# Reshaping a nanobody against a Peptoniphilus acetyltransferase domain

The starting design is a nanobody, a single antibody domain, modeled against an N-acetyltransferase domain-containing protein from Peptoniphilus. Residues are numbered sequentially along each chain, not by an antibody scheme.

Target sequence: MRGFFIGYKDTKQKRKEKLMNIQNDGKQFYVGDASDPKAFLAYEYVDEHTVRAYHTVTKKEMQGQGMAWKLYAAFMDFVKKENLKVRPDCSYVKKKMEASEEDRPYLAE

Starting nanobody: QVQLQESGGGLVQAGGSLRLSCAASGNTVSSFPMGWYRQAPGKEREFVAAIFRGGTAGYADSVKGRFTISRDNAKNTVYLQMNSLKPEDTAVYYCASLGGSYWGQGTQVTVSS

The two are predicted to dock like this:
Amino acid sequence: MRGFFIGYKDTKQKRKEKLMNIQNDGKQFYVGDASDPKAFLAYEYVDEHTVRAYHTVTKKEMQGQGMAWKLYAAFMDFVKKENLKVRPDCSYVKKKMEASEEDRPYLAE
Amino acid sequence: QVQLQESGGGLVQAGGSLRLSCAASGNTVSSFPMGWYRQAPGKEREFVAAIFRGGTAGYADSVKGRFTISRDNAKNTVYLQMNSLKPEDTAVYYCASLGGSYWGQGTQVTVSS
């Protein structure tokens, strides 16, 4: 469980951590409110061992901060920890996985 | 073969708490991400909560802050702690693997106002 009880002395670092706090609600990796995220990568299980990544959105206010890549990285960390394969039904994820020697083995056939 | 058995449902007053349990037979279920789903009369089944193999959890917006999913791998059991219950939480609750291969029979939760 990630700690929500870190002290409040370093305000700049706490604000940066909040802005970069990527969450997973079982249907998306996202920043902000789950019902109206500022950025997200949507996924779903297609079977017990495979997920499809099918949508990624970064609102204008989050652009230029590498947010799509950060969401991708969080998603791939999850994929690796969960021992999953990925069907990249989203062009961003497909491009990133195909270009990465480390991530390419997780592509679903 | 994997079988899932829910328990802990019942009648509870609004504001109350219940803890649902999902006991699995066999050790293969400890390798799967697990979840809770619910279906109210006349509605489609909806996602409630998931616990992933690594131990992190995800929640539907409607239950966030009130429900907690947990897993005890030694007991091969998944739990759903439900606090601050509302009449809108009334449903049959199902335990399932997130890939959809294994489903329990469901347990009724009724929240009276």

All three of the nanobody's binding loops meet the target. In CDR1, Phe32 rests against target Glu48 and Pro33 against target Tyr45. In CDR2, Phe52 lies against target Asn24 and Phe78, while Arg53 and Gly54 hydrogen-bond to Glu82 on a target helix. CDR3 sets Leu98 against target Tyr45 and surrounds Glu48 with hydrogen bonds from Ser97, Gly99, Gly100 and Ser101. From the framework, Asp61 and Lys64 bond to the target's Ser35 backbone and Tyr30, respectively.

The structures are computed, and every effect on binding is a prediction that no experiment has checked. Each candidate is built from, and compared with, the working design, meaning the highest-ranked sequence so far. Substitutions are always in the nanobody.

## 1. What does Leu98Tyr do in CDR3?

Leu98Tyr ranks lower than the starting design. Leucine lies against target Tyr45, but with tyrosine the model cannot place the nanobody reliably. The larger ring may be hard to accommodate as this loop currently sits, though there are no dependable new contacts to confirm that.

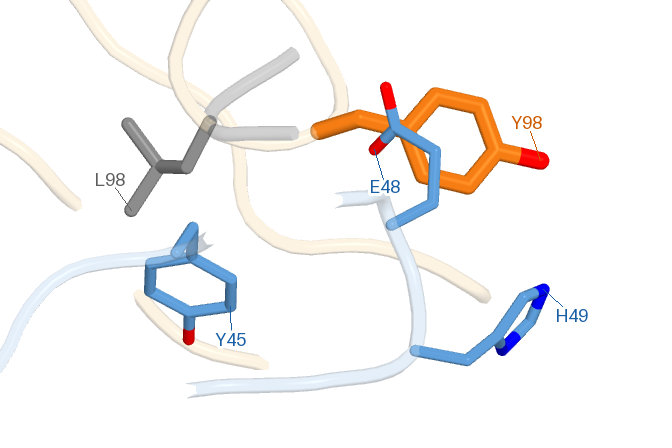
Leu98Tyr laid onto the earlier pose near target Tyr45, Glu48 and His49, with the old side chain gray, the new one orange and target residues blue. Throughout, dashed lines are the polar contacts of just the one model drawn; the discussion ignores those that don't recur across predictions.

## 2. How does Gly58Arg/Leu98Thr fare?

The pair ranks lower. Gly58, in CDR2, only brushes the target loop from Asn24 to Gly26, and Leu98 supplies a nonpolar contact with target Tyr45. The candidate has no trustworthy pose, so either the long arginine or the smaller, more polar threonine could be responsible.

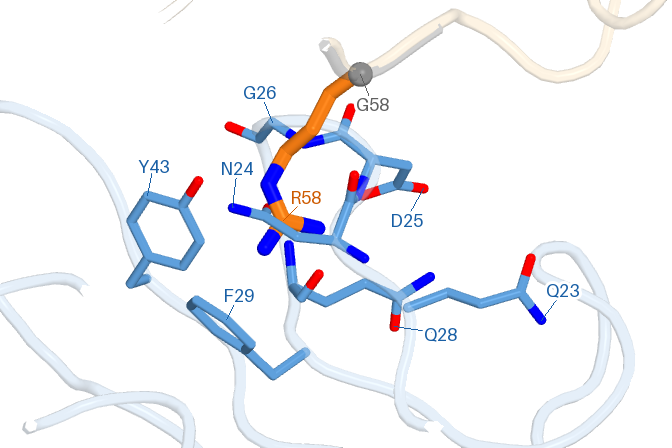
Gly58Arg laid onto the earlier pose, with target Gln23 to Gly26, Gln28, Phe29 and Tyr43.

## 3. Does Tyr102Asn make a difference?

Tyr102Asn ranks lower. This CDR3 tyrosine only grazes target Glu48, yet with asparagine the placement of the nanobody becomes uncertain. So small a contact does not explain the result.

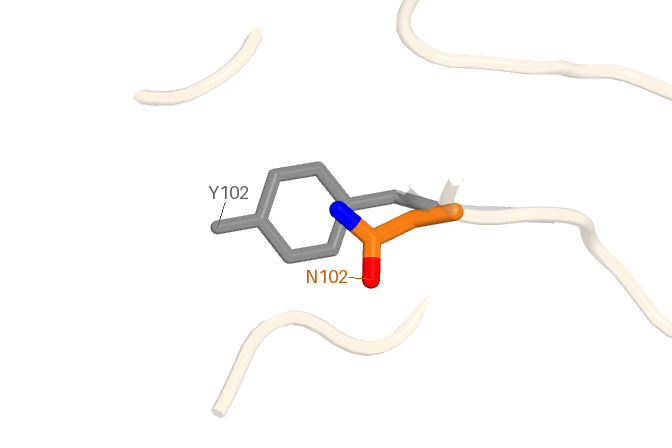
Tyr102Asn laid onto the earlier pose, with no target residue near enough to draw.

## 4. What comes of Gly58Arg/Gly99Asp?

This combination ranks lower and yields no reliable pose. Gly99 bonds through its backbone to target Glu48, so aspartate could bring like charges together. Arginine again replaces the glycine beside target Asn24 to Gly26, however, and neither substitution can be blamed separately.

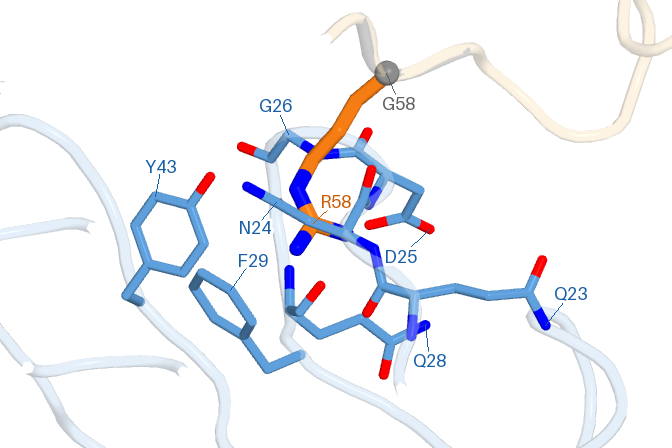
Gly58Arg laid onto the earlier pose, among target residues including Asn24, Asp25, Gly26 and Tyr43.

## 5. What happens with Tyr59Ser?

With Tyr59Ser the design ranks lower. The CDR2 tyrosine makes only glancing contact with target Asp25, and the serine version cannot be positioned with confidence. A large side chain may help support the nanobody here, but the contacts leave the cause open. The starting sequence remains the working design.

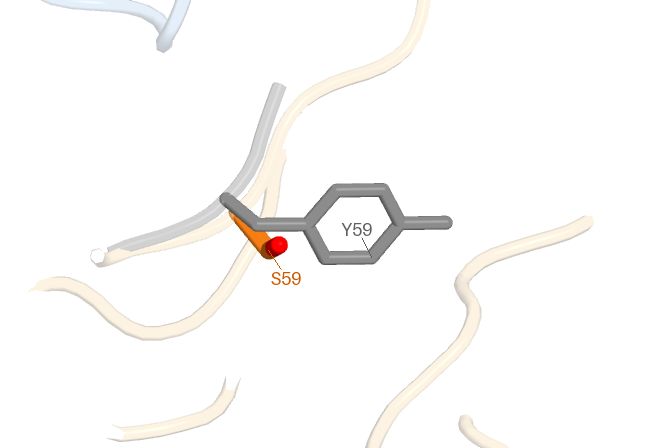
Tyr59Ser laid onto the earlier pose, with no target residue within drawing distance.

## 6. How does Gly99Val affect the design?

Gly99Val ranks higher and becomes the working design. In place of glycine's backbone hydrogen bond to target Glu48, valine nestles against Tyr45 and Asp47 on the adjoining strand. Its compact, branched side chain plausibly covers surface that glycine leaves bare.

The pose also shifts. Nanobody Arg53 gains a bond to the target's Glu48 backbone, and Leu98 meets target Gly26. Ser97 and Gly100 give up their bonds to Glu48, and Lys64 its bond to target Tyr30. A design can evidently lose hydrogen bonds and still rise.

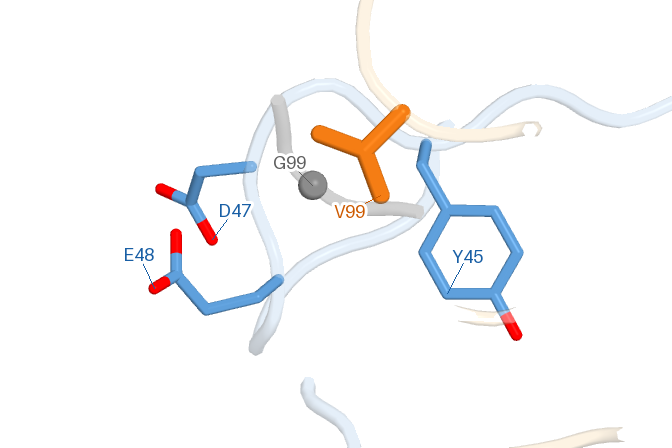
Gly99Val beside target Tyr45, Asp47 and Glu48.

## 7. What does Gly54Asp do in CDR2?

Gly54Asp ranks lower. Glycine's backbone bonds to target Glu82, whereas the aspartate version has no dependable pose. In this setting, a negative charge so close to the glutamate may be difficult to accommodate.

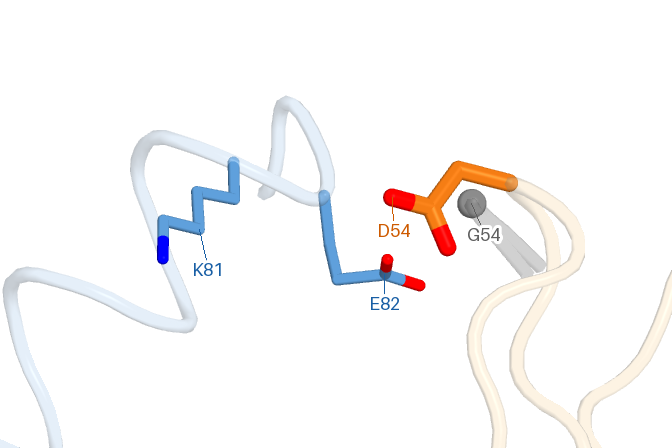
Gly54Asp near target Lys81 and Glu82.

## 8. Where does Val99Tyr land?

Val99Tyr ranks far lower. Valine fits against target Tyr45 and Asp47, and with tyrosine the model no longer settles on a convincing arrangement. The likely reading is that this spot accepts a small branched group much more readily than a ring.

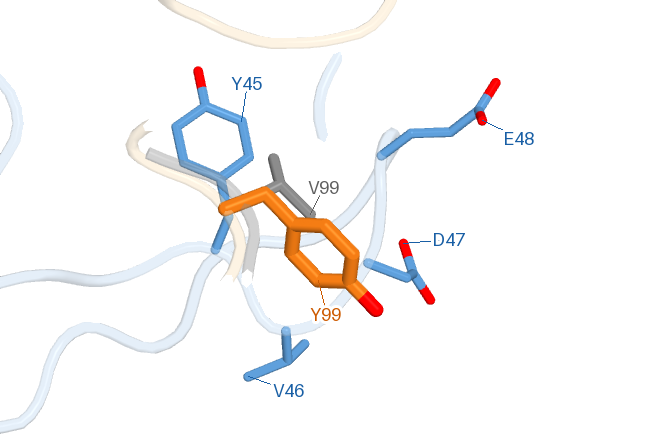
Val99Tyr alongside target Tyr45, Val46, Asp47 and Glu48.

## 9. What is the effect of Gly58Ser?

Gly58Ser ranks higher and joins Val99 in the working design. Glycine hardly reaches target Asn24, while serine hydrogen-bonds to that residue's backbone. Nanobody Phe52 also picks up contact with target Glu82. A short polar side chain seems well matched to this gap, reaching the target loop while adding little bulk.

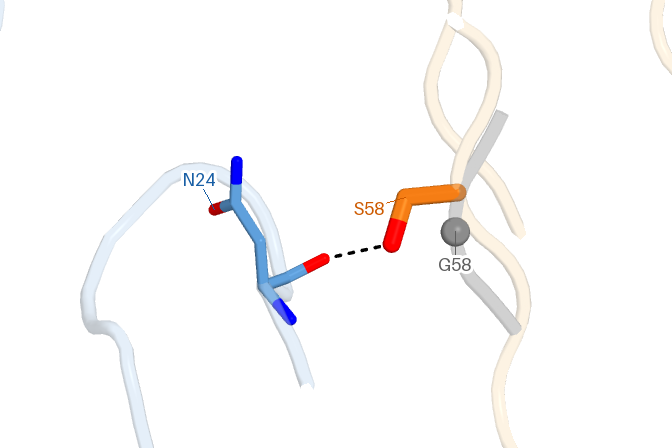
Gly58Ser next to target Asn24.

## 10. How does Pro33Ile/Leu98Ala compare?

The double substitution ranks far lower. Pro33 sits against target Tyr45, and Leu98 now only skims Gly26 and Tyr45. Both changes thus fall around the same target ring, but the resulting pose is too uncertain to say how each contributes.

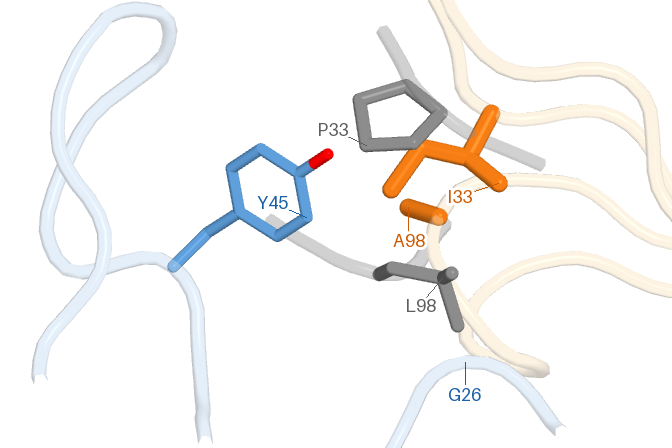
Pro33Ile/Leu98Ala with target Gly26 and Tyr45.

## 11. What follows from Phe52Arg?

Phe52Arg ranks far lower, with no reliable placement on the target. The phenylalanine spans two parts of the site, touching target Asn24 and Gly26 in the loop and Phe78 and Glu82 in the helix. Arginine could in principle pair with Glu82, but a flexible, charged chain is probably a poor stand-in for the flat, nonpolar ring.

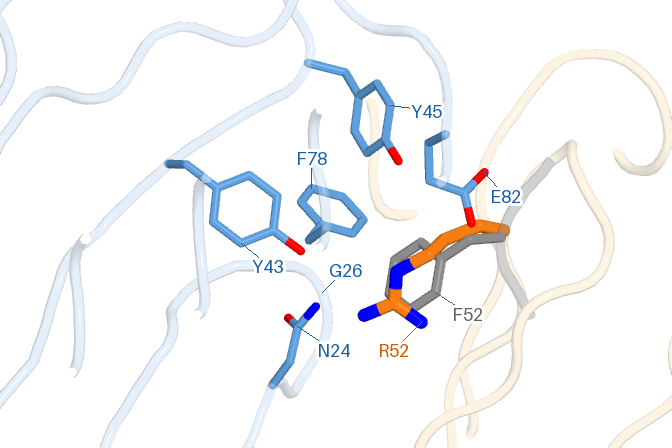
Phe52Arg among target Asn24, Gly26, Tyr43, Tyr45, Phe78 and Glu82.

## 12. What does Leu98Tyr do alongside Ser58 and Val99?

Here Leu98Tyr ranks far higher, and it is carried forward. Where leucine makes only light contact with target Gly26 and Tyr45, tyrosine lies against Gly26, Lys27 and Tyr45 and hydrogen-bonds to the Asp25 backbone. A broad ring with a polar tip suits a spot offering both surface to cover and backbone to bond. The gain comes despite nanobody Phe52 losing contact with target Glu82, and Asp61 losing a bond to target Gln23.

The same substitution ranks lower in candidate 1. The difference is the presence of Val99 and Ser58, and the shift that accompanies valine may be what gives tyrosine a place to sit.

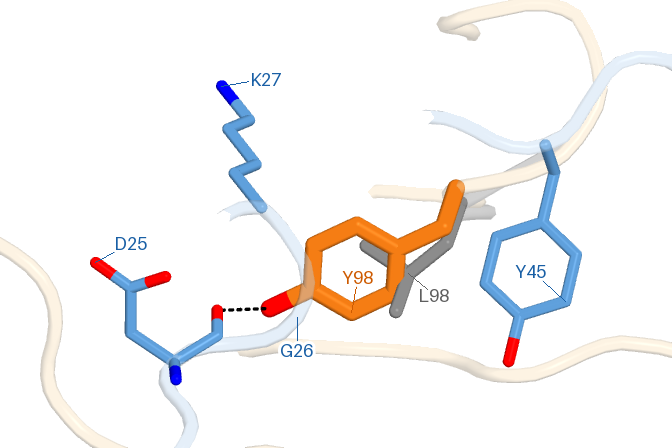
Leu98Tyr with target Asp25, Gly26, Lys27 and Tyr45.

## 13. How does Pro33Ile fare alone?

By itself, Pro33Ile ranks far lower. Isoleucine still meets target Tyr45, as proline does, and nanobody Arg53 gains a bond to the target's Glu82 backbone, but neighboring Phe32 loses contact with target Glu48. These changes seem small for so large a drop. Proline's constrained backbone may hold CDR1 in a useful shape, which could also bear on candidate 10.

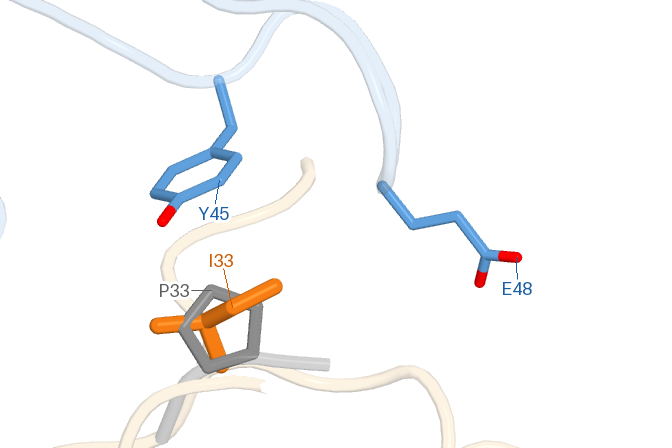
Pro33Ile near target Tyr45 and Glu48.

## 14. Does Tyr59Phe change the ranking?

Tyr59Phe ranks about level with the working design and is not adopted. Both rings just brush target Gln23, so the tyrosine hydroxyl appears to contribute little.

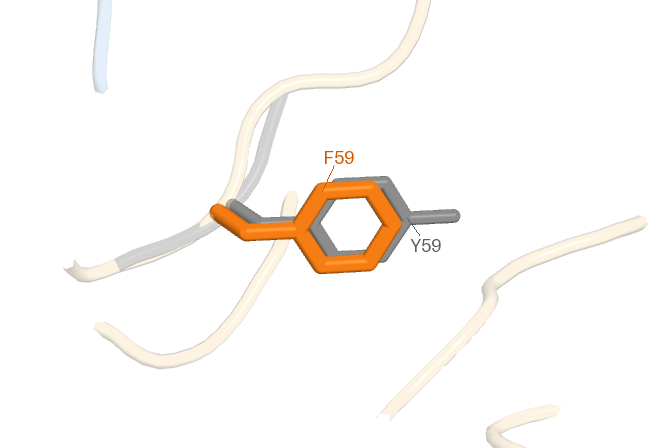
Tyr59Phe, with no target residue close enough to show.

## 15. What does Ser31Arg do in CDR1?

Ser31Arg leaves the ranking essentially unchanged and is not kept. Serine has no consistent contact with the target, whereas arginine forms a salt bridge with target Glu48, and nanobody Asp61 regains its bond to target Gln23. The cost of ordering a long side chain and drawing charges away from water may cancel the benefit.

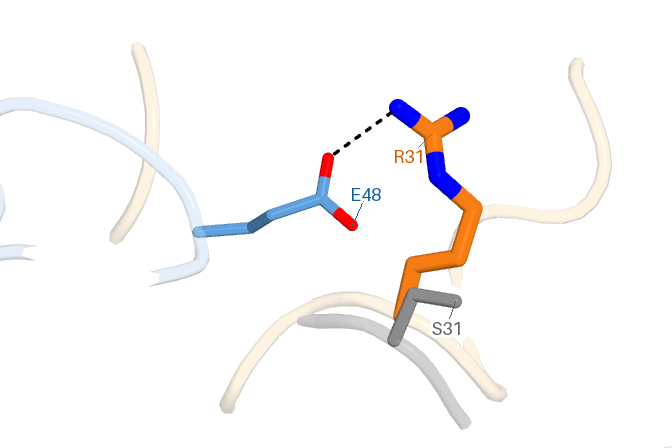
Ser31Arg with target Glu48.

## 16. What comes of Ser31Tyr/Gly54Asp?

Together they rank higher, and both enter the working design. Tyr31, like the serine before it, makes no lasting contact with the target. Gly54 by now only grazes target Glu82, while Asp54 presses against it and bonds to it through the nanobody backbone, although this puts two negative charges close together.

The closer fit may outweigh that repulsion. Yet Gly54Asp alone ranks lower on the earlier design in candidate 7, and Ser31Tyr is not tested alone, so the gain belongs to the pair in this setting.

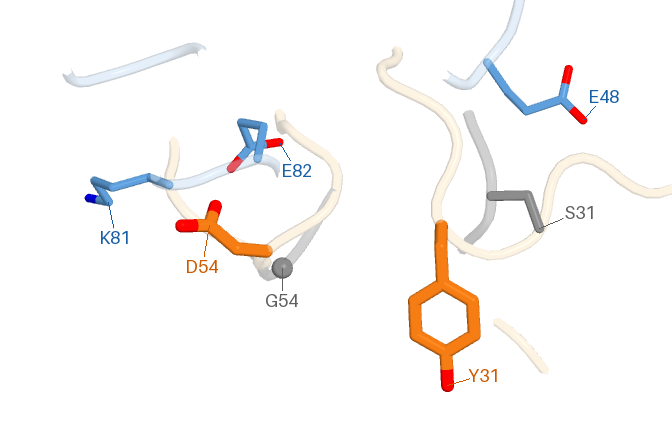
Ser31Tyr/Gly54Asp with target Glu48, Lys81 and Glu82.

## 17. How does Tyr59Arg compare?

Tyr59Arg ranks roughly even, so tyrosine stays. Arginine likewise makes only marginal contact with target Gln23. This peripheral position seems to tolerate quite different large side chains, while the one small replacement, serine, ranks lower on the starting design.

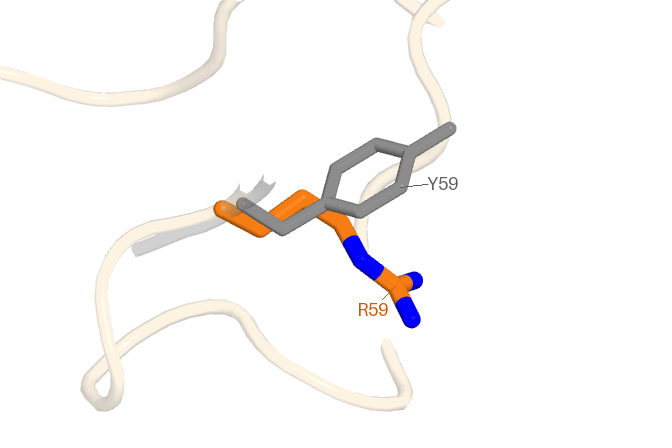
Tyr59Arg, with no target residue near enough to appear.

## 18. What is the effect of Val99Phe?

Val99Phe ranks far lower and is dropped. Valine touches target Tyr45, Asp47 and Glu48, and phenylalanine keeps the first two but trades Glu48 for Val46. CDR1 gains contacts, with Tyr31 meeting target Glu48 and Phe32 meeting Tyr45 and Asp47.

Elsewhere, nanobody Tyr98 loses contact with target Tyr45, and framework residues Tyr37 and Lys64 lose their bonds to the target's Asp25 backbone and Gln23. As with tyrosine at this position, the ring is probably too bulky, unsettling the fit across the site.

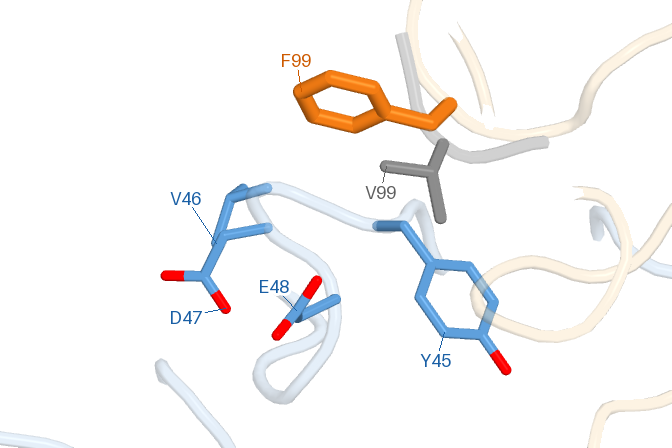
Val99Phe beside target Tyr45, Val46, Asp47 and Glu48.

## What does this target want from a binder?

The best design is candidate 16, carrying Ser31Tyr/Gly54Asp/Gly58Ser/Leu98Tyr/Gly99Val. It ranks far higher than the start, and its interface is predicted with confidence.

Final nanobody: QVQLQESGGGLVQAGGSLRLSCAASGNTVSYFPMGWYRQAPGKEREFVAAIFRDGTASYADSVKGRFTISRDNAKNTVYLQMNSLKPEDTAVYYCASYVGSYWGQGTQVTVSS

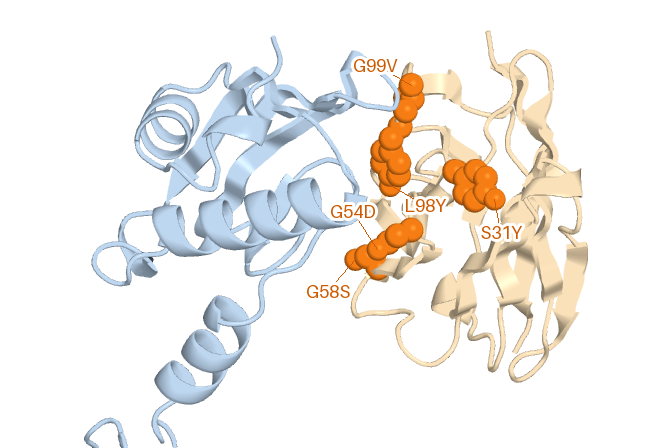
The final complex, with the target pale blue, the nanobody pale orange and the side chains that differ from the start as orange spheres.

The predictions favor a close fit around target Tyr45 and the neighboring Asp47 and Glu48. That calls for a compact, branched valine at nanobody position 99 and proline at 33, with Phe32 resting against Glu48. Once Val99 and Ser58 are in place, tyrosine is favored at 98, where it links Tyr45 to the target's Gln23 to Lys27 loop.

Along that loop, the models favor hydrogen bonds to the backbone, from the small Ser58 to target Asn24 and from Tyr98 and Tyr37 to target Asp25. Framework Phe47 also lies against Asp25, and Lys64 bonds to target Gln23. An aromatic ring at nanobody position 52 bridges the loop and Phe78 on the target helix, while Arg53 and Asp54 engage target Glu82. Aspartate there is supported only in company with Tyr31.

The predictions argue against rings at nanobody position 99, isoleucine at 33 and arginine at 52, and, on the starting design, against shrinking Tyr59 or Tyr102. A salt bridge from position 31 brings no clear advantage. They also favor revisiting a substitution after the pose changes, since a side chain that ranks lower in one setting can rank far higher in another.